# Fitting a helical minibinder to Enterococcus dihydrofolate reductase

The surface this binder covered on Enterococcus dihydrofolate reductase was a patch of greasy side chains, contributed by short stretches of helix and loop and bordered by lysines and arginines. The binder, an 85-residue miniprotein, began with its second and third helices laid across that patch.

Target sequence: MLIALWAQDQNGVIGKDGKLPWSLPNDMKFFKEQTTGNAIIMGRKTFESMGEKALPNRVNIVLTSDKDYKADQVLIFHTVEEILHYIEQHEGKYYLIGGTGIFRSMLAYCTDLYRTTIESEFEGDVYFPEELIDRNEWTLTKTIPGIMDERNHYPHIFELFTKK

Starting binder sequence: EEINLEKLSIEELFEEIEELFEKNGSPEAFDMFRFLFDAFESSDDEEEKETIVEYLKDIIKKYFKDKDDRELALEILEAMVELNQ

All the structures and binding changes described here were computed, and none was checked by measurement. Each variant was built on the baseline, meaning the best design up to that point, and compared with it. Substitutions always refer to the binder.

## The end of helix 2 and its neighbors

The S42F variant's predicted grip on the target was looser than before. Ser42, at the end of helix 2, had rested against the target's Met28 and Lys29. Phenylalanine kept those contacts and reached the target's Pro25 as well, so the contacts alone did not explain the decline. The starting design remained the baseline.

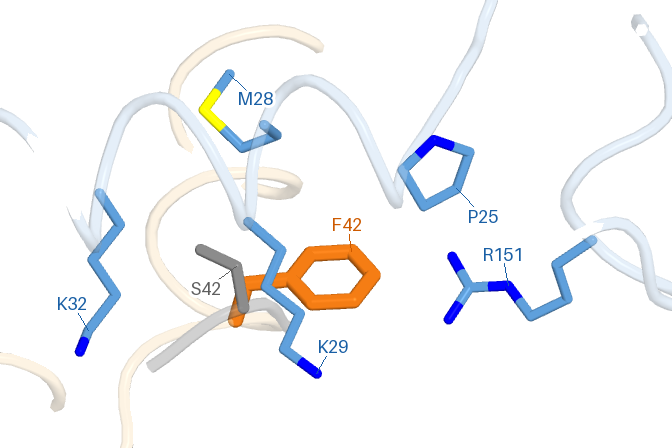
S42F near the target's Pro25, Met28 and Lys29, with the old side chain in gray, the new one in orange and target residues in blue. Each close-up shows one of several predicted models, with close polar atoms joined by dashes; the text goes by what most predictions agree on, which may be fewer bonds.

Per the model, S42M/I52Q/D58K probably lowered affinity sharply, and it was dropped. The variant could not be placed reliably on the target. In the baseline, helix 3 had set Ile52 against the target's Pro56 and paired Asp58 with the target's Lys53. Making the first polar and reversing the charge of the second could each have hurt, as could the bulkier residue at 42.

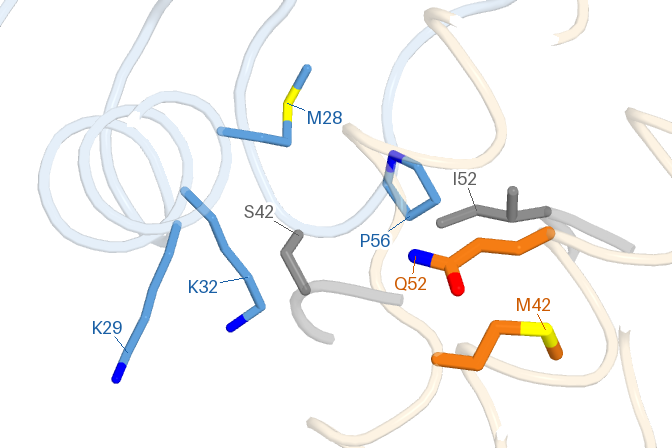
S42M and I52Q overlaid on the baseline pose, with the target's Met28, Lys29, Lys32 and Pro56.

As for L36I/S43N/Y55F, the binder was predicted to bind far worse, again with no trustworthy pose, and the baseline stood. Leu36 and Ser43 had only grazed the target, whereas Tyr55 had lain against its Lys53 and hydrogen bonded to its Ala54 backbone. Phenylalanine lacks the hydroxyl for such a bond, a plausible cost that could not be separated from the other substitutions.

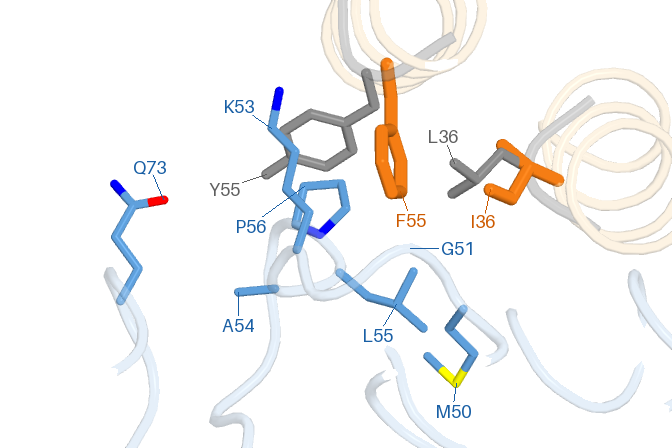
Y55F and L36I beside the target's Met50, Lys53, Ala54 and Leu55.

The D44Q variant's modelled grip was much looser, and it was discarded. Asp44, in the loop after helix 2, had formed a salt bridge with the target's Lys32. Glutamine is polar but neutral, so the lost charge may have been responsible, though the variant's placement was too uncertain to confirm that.

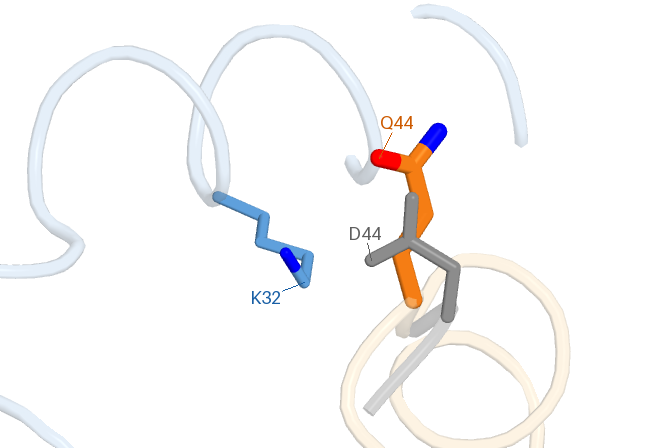
D44Q overlaid on the baseline pose, next to the target's Lys32.

## The central patch and its edges

According to the model, F35L/E41L/D45P probably cut affinity steeply. It gave no dependable pose and was not kept. Phe35 had sat among the target's Met28, Met50 and Leu55, Glu41 had paired with the target's Arg151, and Asp45 had brushed the target's Asn57. The variant shrank a central hydrophobic side chain, removed negative charges and stiffened a loop all at once, so no single cause stood out.

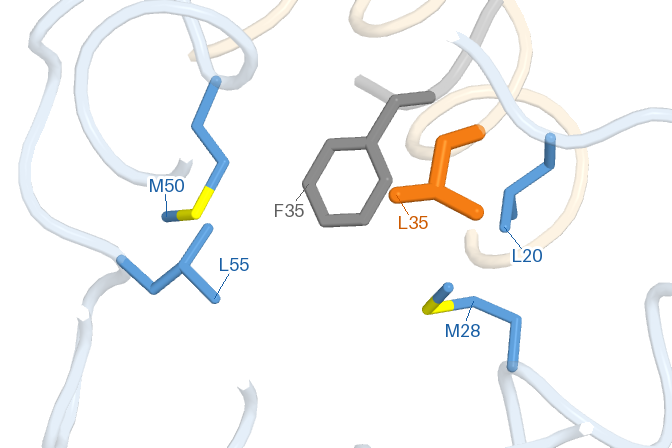
F35L among the target's Leu20, Met28, Met50 and Leu55.

With L36H, the binder ended up binding better in the prediction. Leu36, on helix 2, had made only glancing contact with the target's Met50 and Leu55, while histidine hydrogen bonded to the Met50 backbone. A polar ring probably suited this spot because it could satisfy a backbone group that leucine could not. This variant became the baseline.

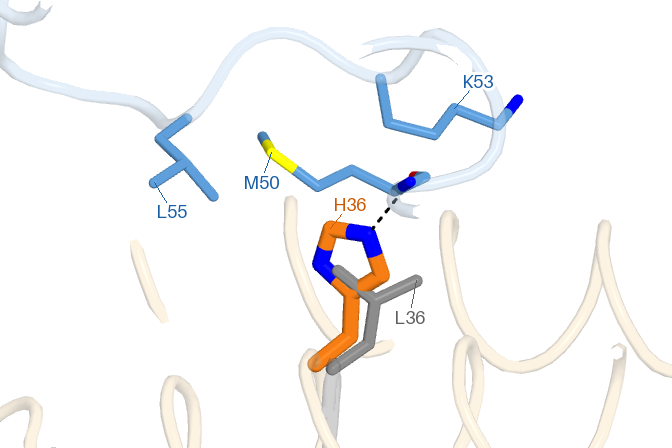
L36H with the target's Met50, Lys53 and Leu55.

The Y55I variant's computed grip was looser than the baseline's, so tyrosine stayed. Isoleucine still leaned on the target's Lys53 but lost both the packing against the target's Ala54 and the hydrogen bond to its backbone. A short, branched side chain apparently could not replace a long ring with a polar tip, even though the binder's Glu48 picked up a salt bridge with the target's Lys32.

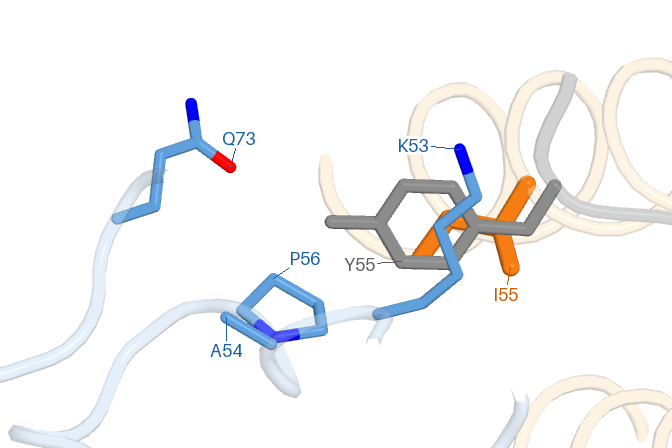
Y55I beside the target's Lys53, Ala54 and Pro56.

Per the model, D31G/F35W/D58S probably lowered affinity a great deal, and it was set aside. Tryptophan kept the partners of Phe35 and added the target's Phe31. However, Gly31 scarcely reached the target's Lys19, and Ser58 gave up the salt bridge to the target's Lys53. The binder's Glu48 also let go of the target's Pro56, Asn57 and Arg58, while its Glu11 met the target's His153. Changes at such distant spots suggested that the whole binder had shifted.

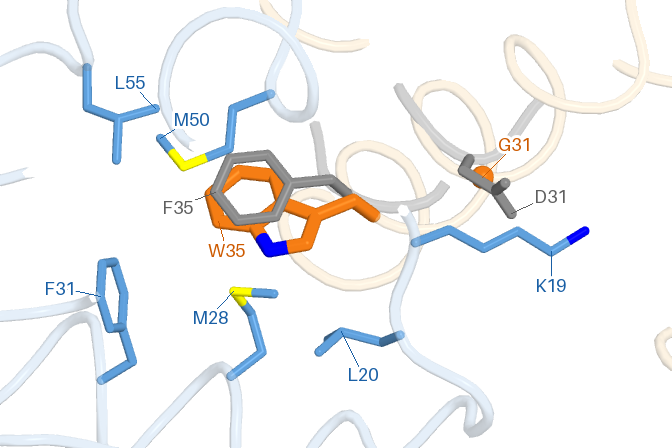
F35W and D31G with the target's Lys19, Met28, Phe31, Met50 and Leu55.

As for A39L, the binder was expected to bind better. Ala39, one helical turn from Phe35, had hardly reached the target's Met28. Leucine settled against the target's Met28, Phe31 and Leu55, probably filling hydrophobic space that a methyl group had left open. The salt bridge from the binder's Glu48 to the target's Lys32 appeared here too. A39L joined L36H in the baseline.

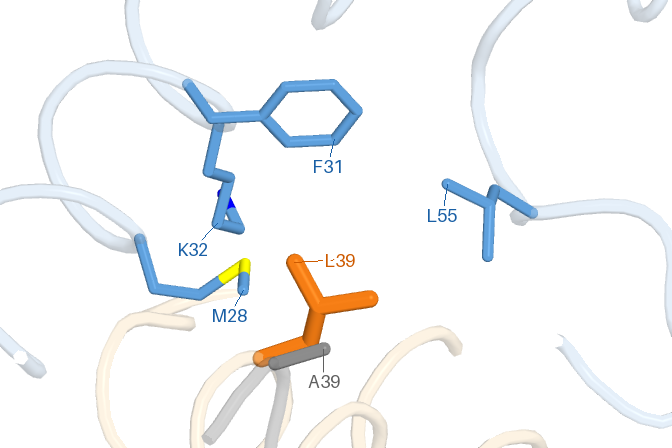
A39L among the target's Met28, Phe31, Lys32 and Leu55.

## The charged rim

The P27E variant's predicted grip was no tighter or looser than before. Pro27, at the start of helix 2, had no consistent partner, and glutamate formed a salt bridge with the target's Lys19. Exposed ion pairs often gain little because water already solvates both charges well, which may have applied here. Proline was retained.

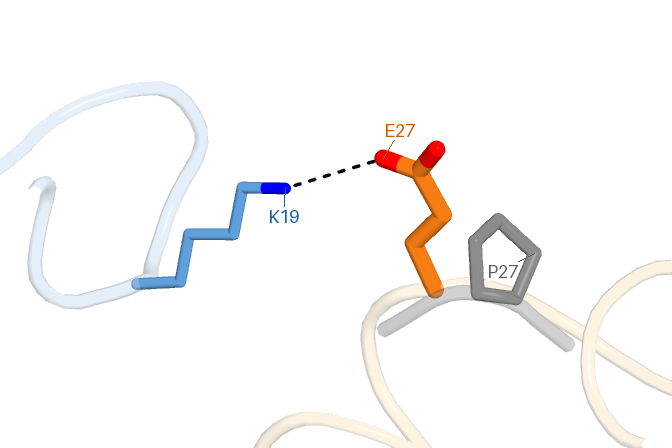
P27E next to the target's Lys19.

In the model, E11R/F14M/E48M probably reduced affinity heavily, and it was not adopted. On helix 1, Glu11 had paired with the target's Arg151 and Phe14 had brushed it; neither replacement held a lasting contact. On helix 3, Met48 still touched the target's Pro56 and Asn57, but lost glutamate's hydrogen bond to Asn57 and its salt bridges to the target's Lys32 and Arg58. The binder's Tyr55 also stopped packing on the target's Ala54. Removing acids from such a basic rim was a likely cause, and new contacts to the target's Lys32 from Leu39 and Ser42 did not make up for the losses.

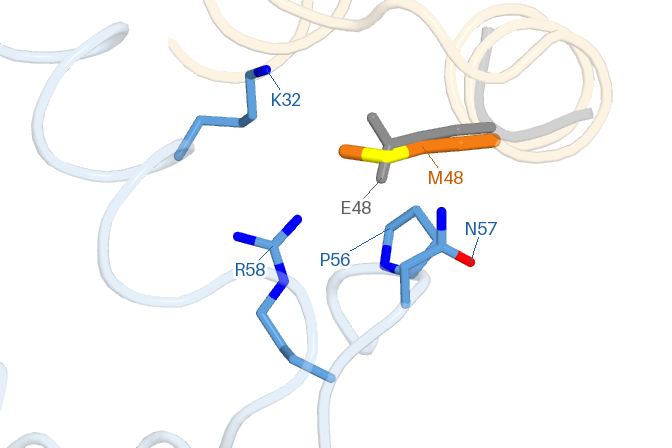
E48M with the target's Lys32, Pro56, Asn57 and Arg58.

With I10T, the binder ended up with about the same modelled binding, and the baseline was unchanged. Isoleucine and threonine both rested against the target's Arg151. Both branch close to the backbone, and this helix 1 position seemed indifferent to the added polarity.

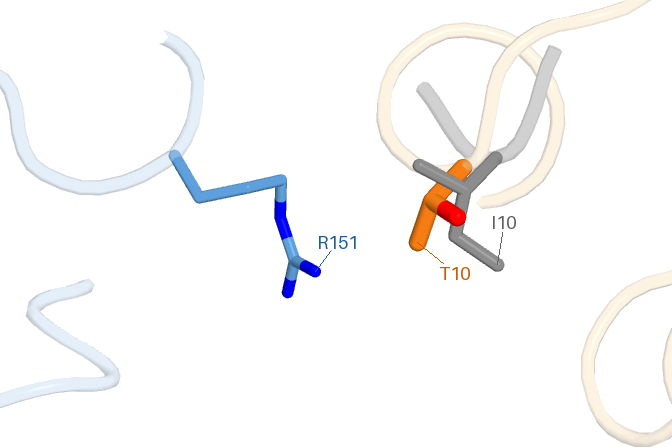
I10T beside the target's Arg151.

The E11D variant's computed grip matched the baseline's, and it was not carried forward. Aspartate, though shorter than glutamate, preserved the salt bridge with the target's Arg151, suggesting that charge mattered more than length here.

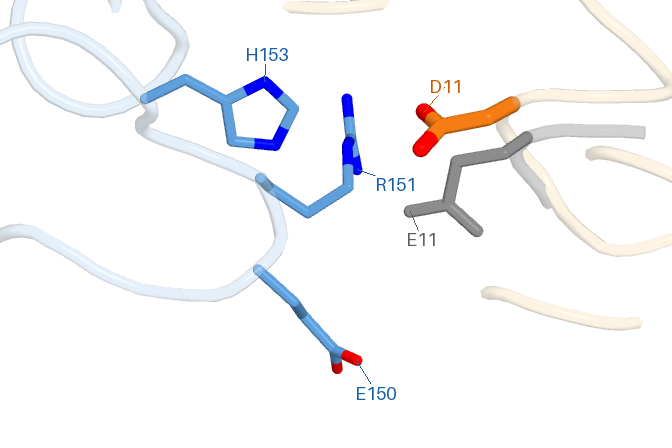
E11D near the target's Glu150, Arg151 and His153.

## The flanks of helix 2 and the adjacent helices

Per the model, M32L probably lowered affinity by a wide margin, so methionine stayed. Both side chains lay against the target's Met50 and Gly51, and the only contact lost was the packing of the binder's Tyr55 on the target's Ala54. Branched leucine may have fitted less well than slender, flexible methionine, but the contacts hardly accounted for so large a drop.

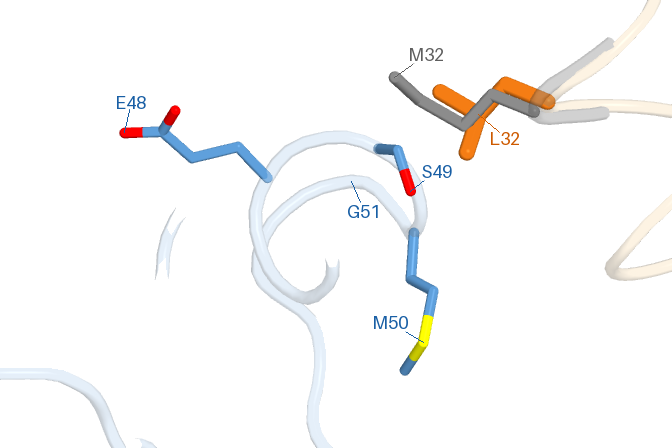
M32L against the target's Ser49, Met50 and Gly51.

As for I10T/D38Y/S42F, the binder was predicted to bind better, and this became the baseline. Asp38 had touched the target's Met28; tyrosine did so too, while also covering the target's Pro25 and hydrogen bonding to its Ser23. Phe42 spread over the target's Pro25, Met28 and Lys29, where serine had by then touched only Lys29. Thr10 merely skimmed the target's Arg151.

The neighbors adjusted as well. The binder's Asp31 gained a hydrogen bond to the target's Leu20 backbone, Phe35 reached the target's Phe31, Leu39 traded the target's Met28 for its Lys32, and Arg34 lost its hydrogen bond to the target's Ser23. I10T alone had been neutral and S42F alone unfavorable, which made Tyr38 a tempting explanation. But D38Y was never tested alone, and S42F now had different neighbors, so the gain belonged to the combination.

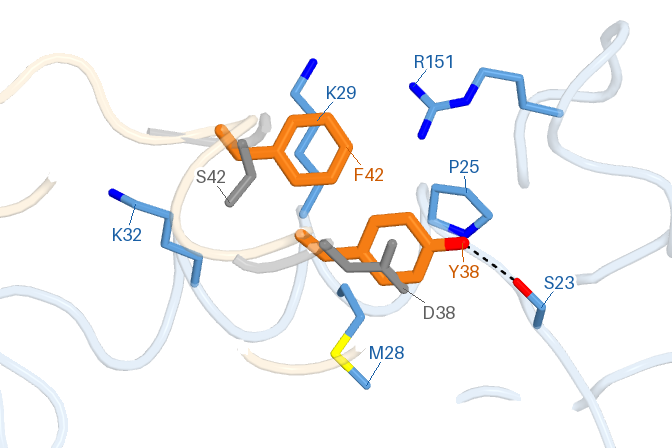
D38Y and S42F with the target's Ser23, Pro25, Met28 and Lys29.

On this new baseline, the E11D variant's predicted grip was again about the same. Aspartate gave up glutamate's packing against the target's Arg151 but kept the salt bridge, which appeared to be enough. Glu11 was retained.

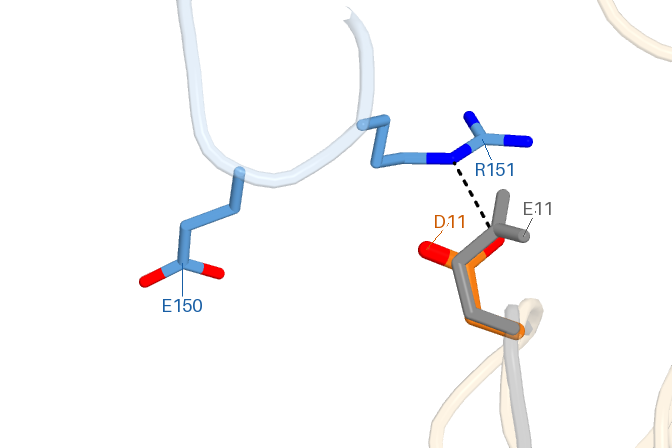
E11D with the target's Glu150 and Arg151.

By the model's estimate, E11R/Y38S/Y55L probably weakened affinity severely, and it was rejected. Arg11 lost the pairing with the target's Arg151 and only brushed its Glu150. Ser38 kept the target's Met28 but no longer reached its Ser23 or Pro25, and the binder's Phe42 came off Met28. Leu55 in the binder, like isoleucine earlier, held the target's Lys53 but not its Ala54. Any of these losses could have contributed.

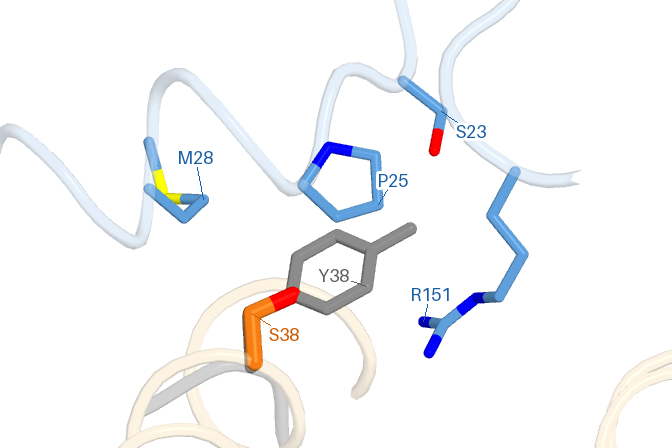
Y38S near the target's Ser23, Pro25 and Met28.

## The interface as a whole

The best design carried I10T/L36H/D38Y/A39L/S42F. Its predicted binding was far better than the starting design's, and its interface was modelled with confidence.

Final binder sequence: EEINLEKLSTEELFEEIEELFEKNGSPEAFDMFRFHFYLFEFSDDEEEKETIVEYLKDIIKKYFKDKDDRELALEILEAMVELNQ

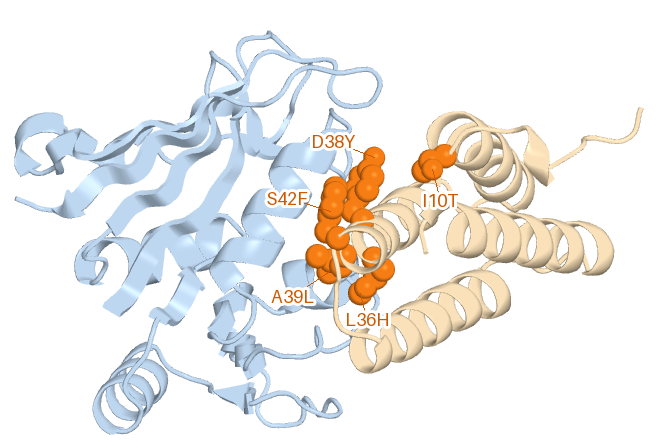
The final complex, with the target in pale blue, the binder in pale orange and the side chains that differ from the start as orange spheres.

The predictions favored a hydrophobic center on helix 2: Phe35 and Leu39 on the patch formed by the target's Met28, Phe31, Met50 and Leu55, with flexible Met32 alongside. At the edges they favored side chains able to hydrogen bond to the target's backbone, His36 to Met50 and Tyr55 to Ala54. Tyr38 and Phe42 covered the area around the target's Pro25, although Phe42 was favored only as part of a combination.

Around the rim, the favored designs kept acids facing the target's bases: Glu or Asp at 11 and Glu41 for Arg151, Glu48 for Lys32 and Arg58, and Asp58 for Lys53. Asp44 was also worth keeping, whereas an extra acid at 27 brought no predicted benefit. The predictions argued against leucine at 32, aliphatic replacements for Tyr55, and neutralizing or reversing the rim's acids, though apart from D44Q that last warning rested on variants with several substitutions.